The target is SecB, a bacterial preprotein translocase subunit.

Target sequence: MENSGFQFNGFLIKKTKIEIDNTENLNLSIKFKPSGTLNKNKTTFKLVLDVIITEKTSKLNIQVQSEGVFTYRNLTEEKLNQFLYLNAPAILFPYIRSYITSLTALSGISPVILPTLNLSSLKDDLKNNVTIIE

Starting minibinder: DEEEELEELYRELVAYGAASVDVDEEYAHVILAGEDVEIDTEEEAERAKKEVAAIMARYGFVLENANLVYDKMRGQPLLVMFFRKAQ

Predicted complex (target, then binder):
């Protein structure tokens, strides 16, 4: 088995905020704010996914900020872009989904399950919010 | 109905052993993990890629890329596949 030259090194939930006022008739809005830092000297990519869940009448407010760490070796620019903007988010997102489901279930409310990730929108947002350092 | 079709695809991929499935009407991302599906050798990974691609093709999706990524946190390979809906 050959490694593709891209590694997932782990993740952290850096910040969690959950505020619950009322649990009946929730009308939720979910926003994803991706960003990242590509350190070319260390060949390391840190992906930040910020998930914000709000409710129309302020019955529920959740904010979760996560960071995934990835390293790479000997990749063309094309392959690197593929890993940064498609693969890294797809690897990190299931952990965020599970975290929020568990967080809400353990908070005494009906679990909130994040919908499927809109890859087209996320990729464009992420490309516009990656900082490259040497 | 397209929503019902995507739900059936989702269930089929989970039944295959996919660790993560994210599918909408234009794109799909499927991840296999070594703990769930035999992908430890190049031949095993290639077979799994073809099997998932065959499932996806029945729903109109074409494989755009497939990459083996090492998950250092769990000490296992991930087969990370991206699909696009055929026009």
């Amino acid at each position: 088995m050959e490694n593709s030259g891209f590694q997932f090194n782990g993740f952290l939930i850096k910040k969690t905020k959950i505020e619950i006022d009322n649990t009946e008739n929730l009308n939720l809005s979910i926003k994803f704010k991706p960003s990242g830092t590509l350190n070319k000297n260390k060949t390391t990519f840190k992906l930040v996914l910020d998930v914000i869940i709000t409710e129309k009448t302020s019955k529920l407010n959740i904010q979760v900020q996560s960071e995934g760490v990835f390293t790479y070796r000997n990749l063309t620019e094309e392959k690197l872009n593929q890993f940064l903007y498609l693969n890294a988010p797809a690897i990190l997102f299931p952990y965020i989904r599970s975290y929020i489901t568990s967080l809400t279930a353990l908070s005494g409310i009906s679990p909130v399950i994040l919908p499927t990730l809109n890859l087209s929108s996320l990729k464009d947002d992420l490309k516009n919010n990656v900082t490259i350092i040497e | 109905d397209e929503e019902e079709e995507l739900e059936e695809l989702y269930r089929e991929l989970v039944a295959y052993g996919a660790a993560s499935v994210d599918v909408d009407e234009e794109y799909a991302h499927v991840i296999l993990a070594g703990e769930d599906v035999e992908i430890d050798t190049e031949e095993e990974a290639e077979r799994a890629k073809k099997e998932v691609a065959a499932i996806m093709a029945r729903y109109g999706f074409v494989l755009e890329n497939a990459n083996l990524v090492y998950d250092k946190m769990r000490g296992q390979p991930l087969l990370v596949m991206f699909f696009r809906k055929a026009q």

All the structures and binding effects here come from computation, not from measurement.

Trial 1 makes the substitution N67D on the binder's third strand, and the design is predicted to bind better. Asn67 hydrogen-bonds to the target's Lys79, Gln82 and Asn87 and rests against Phe83. Aspartate gives up the Asn87 bond but forms a salt bridge with Lys79, a charge pairing that probably explains the gain. This design becomes the template for further substitutions.

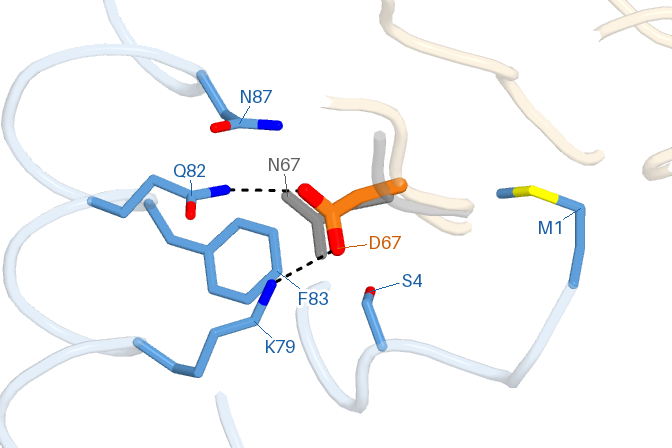
N67D near the target's Lys79, Gln82, Phe83 and Asn87, with the old side chain gray, the new one orange and target residues blue. Each close-up shows one of several predicted models, with close polar atoms joined by dashes; the text counts only contacts that most of the models share.

In trial 2, the L78K variant is predicted to bind far less tightly than the template. Leu78, on the fourth strand, sits against the target's Ile91, while lysine leaves it and only grazes Tyr95. A charged side chain likely suits this greasy patch poorly, so leucine stays.

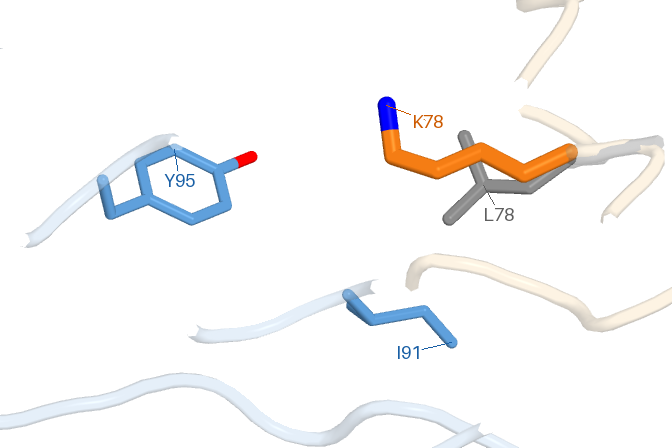
L78K beside the target's Ile91 and Tyr95.

Trial 3 compares D67E with the template, and computed binding is weaker. Glutamate keeps the salt bridge to the target's Lys79 but loses the hydrogen bond to Gln82, and the binder's Ser20 and His29 slip off the target's Pro94 and Ala90. The right charge apparently needs the right reach as well.

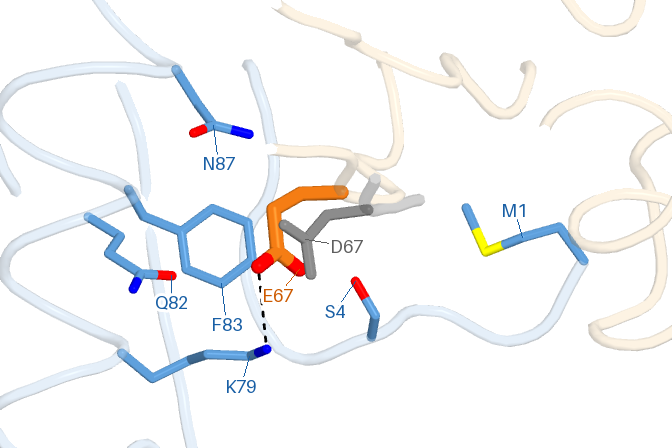
D67E among the target's Lys79, Gln82, Phe83 and Asn87.

For F82I, in trial 4, predicted affinity goes down. The binder's Phe82, on the fourth strand, spans the target's Leu86, Asn87, Ala90 and Leu119, whereas isoleucine reaches only Leu86. Being hydrophobic seems insufficient without the ring's breadth.

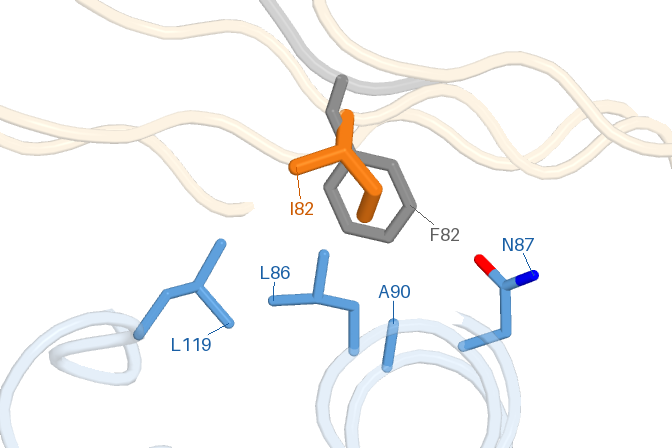
F82I facing the target's Leu86, Asn87, Ala90 and Leu119.

Here is how L78Y fares in trial 5: it is expected to bind worse. Tyrosine preserves leucine's contact with the target's Ile91 and adds a hydrogen bond to Tyr95. The contacts don't explain the drop, and Leu78 remains.

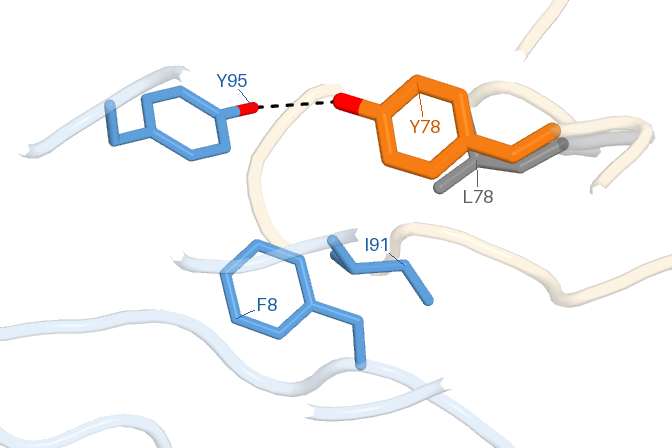
L78Y with the target's Phe8, Ile91 and Tyr95.

If Y27E and E42G are made together, as in trial 6, the binder is predicted to bind better. On the second strand, Tyr27 simply leans on the target's Leu119. Glutamate lies against Asn118 and hydrogen-bonds to Ser120 and to the backbone of Leu119 and Ser120, where the start of a helix plausibly welcomes a carboxylate.

In the binder's second helix, Gly42 replaces glutamate's packing on the target's Met1 with a backbone hydrogen bond. The binder's Val23 and Asp24 also gain bonds to the target's Thr116 and Asn118. Neither substitution can be credited alone, and both enter the template.

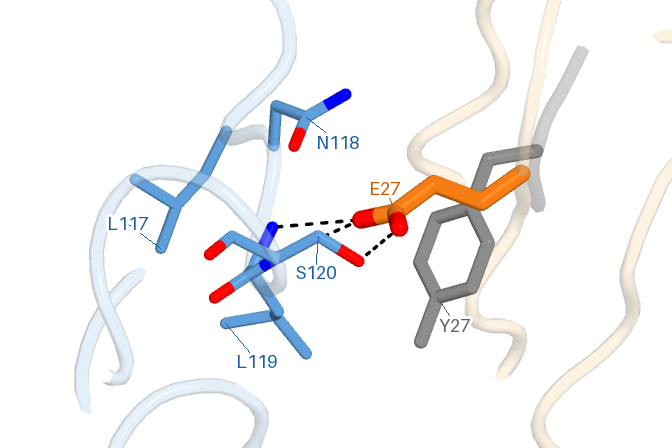
Y27E alongside the target's Leu117, Asn118, Leu119 and Ser120.

Trial 7's variant, F82Y, binds less tightly than the template in the model. Of phenylalanine's partners on the target, tyrosine retains only Leu119, losing Leu86, Asn87 and Ala90. The added hydroxyl may push the ring out of a largely nonpolar seat.

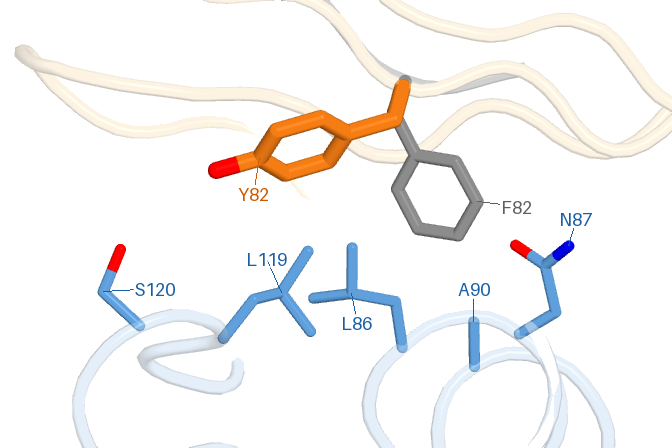
F82Y near the target's Leu86, Asn87, Ala90 and Leu119.

Trial 8 sets E27H plus L78M against the template, and predicted binding is weaker. His27 has no lasting contact with the target, so glutamate's hydrogen bonds around Ser120 vanish. Met78 holds on to the target's Ile91 and adds Phe8. The lost bonds are the more obvious suspect, though the pairing leaves that unproven.

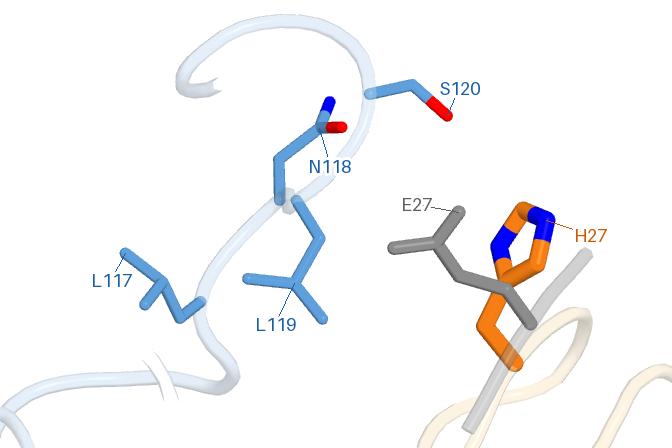
E27H by the target's Asn118, Leu119 and Ser120.

With D71W in trial 9, computed affinity falls. Like Asp71 on the third strand, tryptophan touches the target's Phe8, and it also reaches Tyr95. However, the binder's Met73 loses its hold on the target's Phe11 and Tyr95, suggesting that the large ring displaces a useful neighbour.

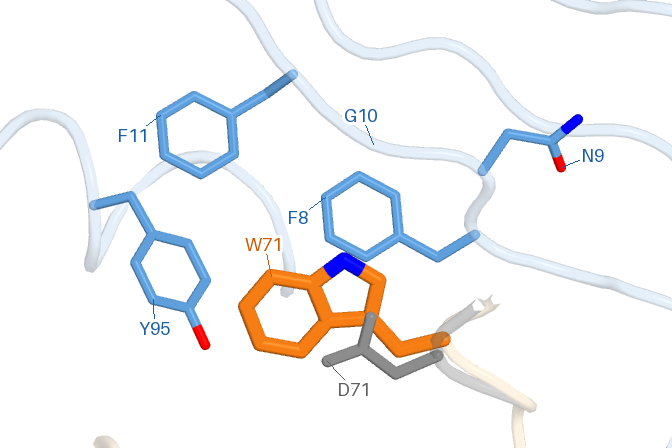
D71W next to the target's Phe8, Phe11 and Tyr95.

As for V23D with R74K in trial 10, the pair is expected to bind worse. Asp23, on the first strand, keeps valine's backbone hydrogen bond to the target's Thr116. In a binder loop, Lys74 settles against the target's Tyr95, which arginine only brushes. Nothing in these contacts accounts for the decline.

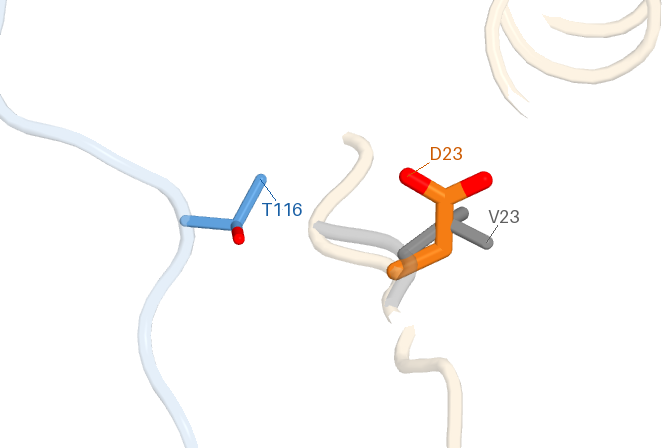
V23D beside the target's Thr116.

If F82T is made, as in trial 11, the binder is predicted to bind far worse. Threonine touches only the target's Leu86, abandoning Asn87, Ala90 and Leu119. Isoleucine has the same lone partner with a milder penalty, so threonine's smaller size and polarity probably add to the cost.

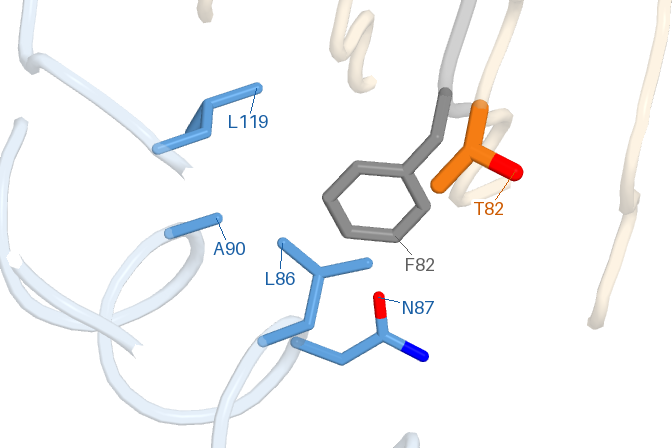
F82T opposite the target's Leu86, Asn87, Ala90 and Leu119.

In trial 12, the variant with A66Y and R74V has a lower modelled affinity than the template. Tyr66, on the third strand, packs against the target's Met1, which alanine hardly reaches, and Val74 is as marginal at the target's Tyr95 as arginine. The binder's Asn65 and Asp67 both lose the target's Gln82, which may outweigh the added packing and a new bond from Asp67 to Asn87.

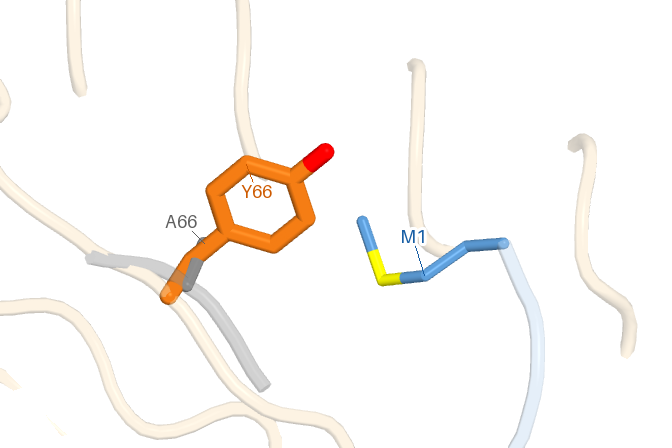
A66Y near the target's Met1.

Trial 13 weighs H29I with N65S against the template, and predicted binding is about equal. On the second strand, Ile29 keeps histidine's contacts with the target's Ala90 and Leu119 but drops Leu117. On the third, Ser65 scarcely reaches the target's Gln82, where asparagine packs. These contacts look dispensable, but the template is unchanged.

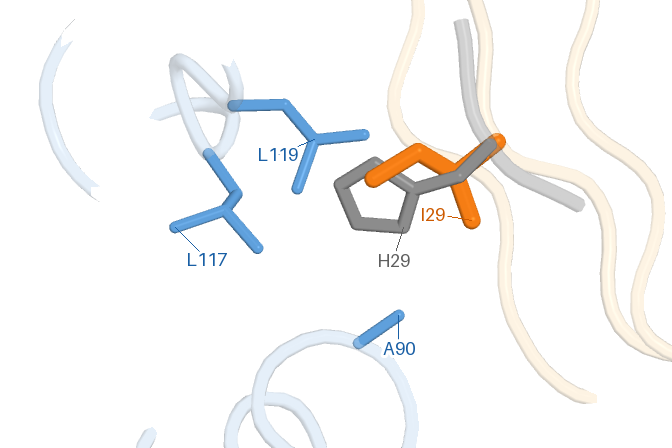
H29I facing the target's Ala90, Leu117 and Leu119.

For H29V with L68V, in trial 14, computed affinity is roughly flat, and the template stands. Val29 retains only Leu119 of histidine's target partners. Val68, on the third strand, still touches the target's Met1, swaps Glu2 for Asn3, and preserves leucine's backbone hydrogen bonds to Ser4.

The binder's Val23, Asp24 and Glu27 lose contacts with the target's Thr116 and Asn118 here, as they do in trial 13, so those contacts may matter little.

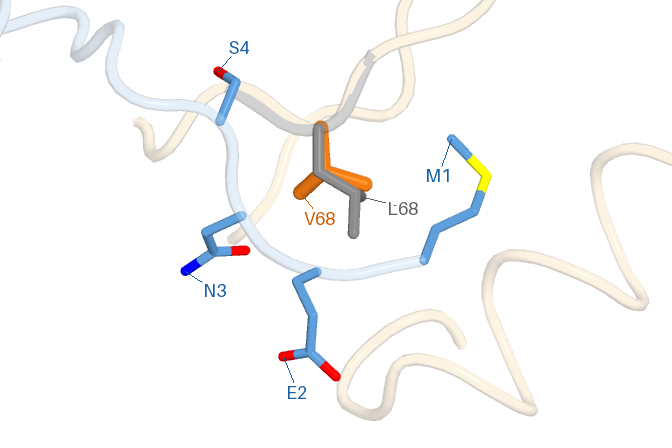
L68V along the target's Met1, Glu2, Asn3 and Ser4.

Here is the result for I31L in trial 15: it is predicted to bind about the same. Leucine covers the target's Ala90 and Ile91 from the second strand just as isoleucine does. Either shape seems to satisfy this nonpolar surface, and Ile31 stays.

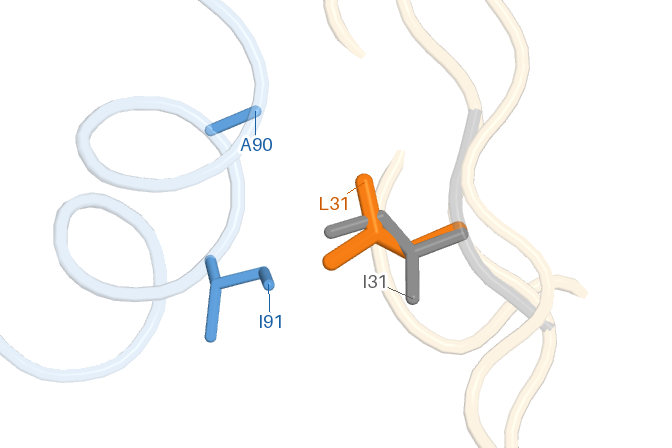
I31L against the target's Ala90 and Ile91.

If L68F is made, as in trial 16, the binder is expected to bind worse. Leu68 packs on the target's Met1 and Glu2 while its backbone bonds to Ser4. Phenylalanine loses those bonds and merely skims Met1, Glu2, Phe6 and Phe83. The ring may be too bulky to let the target's N-terminal segment lie alongside.

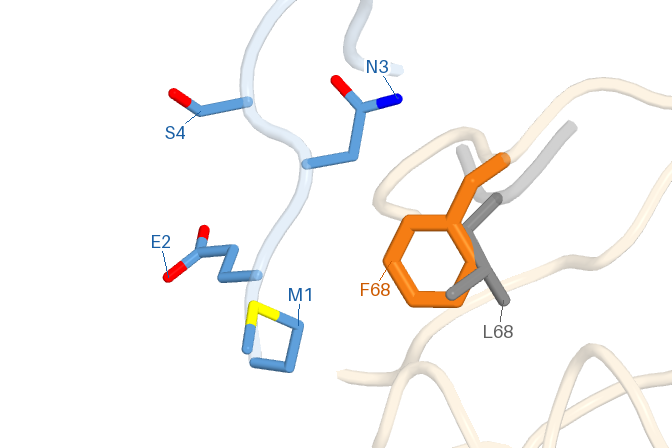
L68F by the target's Met1, Glu2, Asn3 and Ser4.

Trial 17's variant, L68Q with L79W, is predicted to bind far less tightly than the template. Gln68 loses leucine's packing and its bonds to the target's Ser4, making only glancing contact with Phe6 and Phe83. On the fourth strand, the binder's Leu79 touches the target's Met1, but tryptophan finds no stable partner. The binder's Gly42 and Ala45 lose Met1 too. The target's N-terminus appears to come loose, though the blame can't be divided between the substitutions.

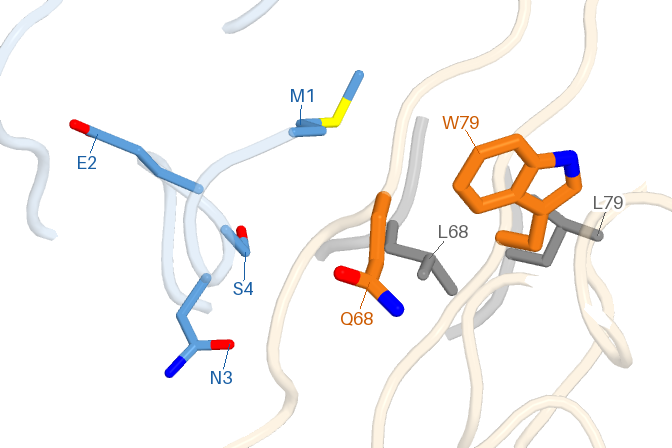
L68Q and L79W with the target's Met1, Glu2, Asn3 and Ser4.

The best design overall is the template from trial 6, carrying Y27E, E42G and N67D. It is predicted to bind far better than the starting design, with a confidently modelled interface.

Final sequence: DEEEELEELYRELVAYGAASVDVDEEEAHVILAGEDVEIDTGEEAERAKKEVAAIMARYGFVLENADLVYDKMRGQPLLVMFFRKAQ

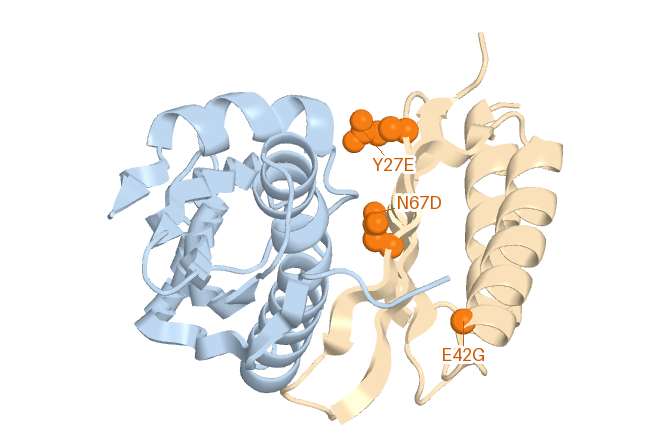
The final complex, with the target pale blue, the binder pale orange and side chains that differ from the start as orange spheres.

The predictions favor a binder whose sheet lays nonpolar side chains across the target's helical surface. That means phenylalanine at binder position 82, bridging the target's Leu86, Ala90 and Leu119, leucine at 78 against Ile91, and isoleucine or leucine at 31. Binder position 29 appears more forgiving.

Around that core, they favor a short acidic side chain at binder position 67, meeting the target's Lys79 and Gln82. They also favor Glu27 by the target's Ser120, with the caveat that it arrives together with Gly42. The binder's Asp22 forms a salt bridge with the target's Arg97, though no trial tests it.

The binder's third strand and following loop should keep their backbone pairing with the target's Ser4 and Phe8, with a compact aliphatic residue at position 68. The things to avoid on the binder are lysine or tyrosine at 78, smaller or hydroxyl-bearing residues at 82, a longer acid at 67, and bulky rings at 68 or 71.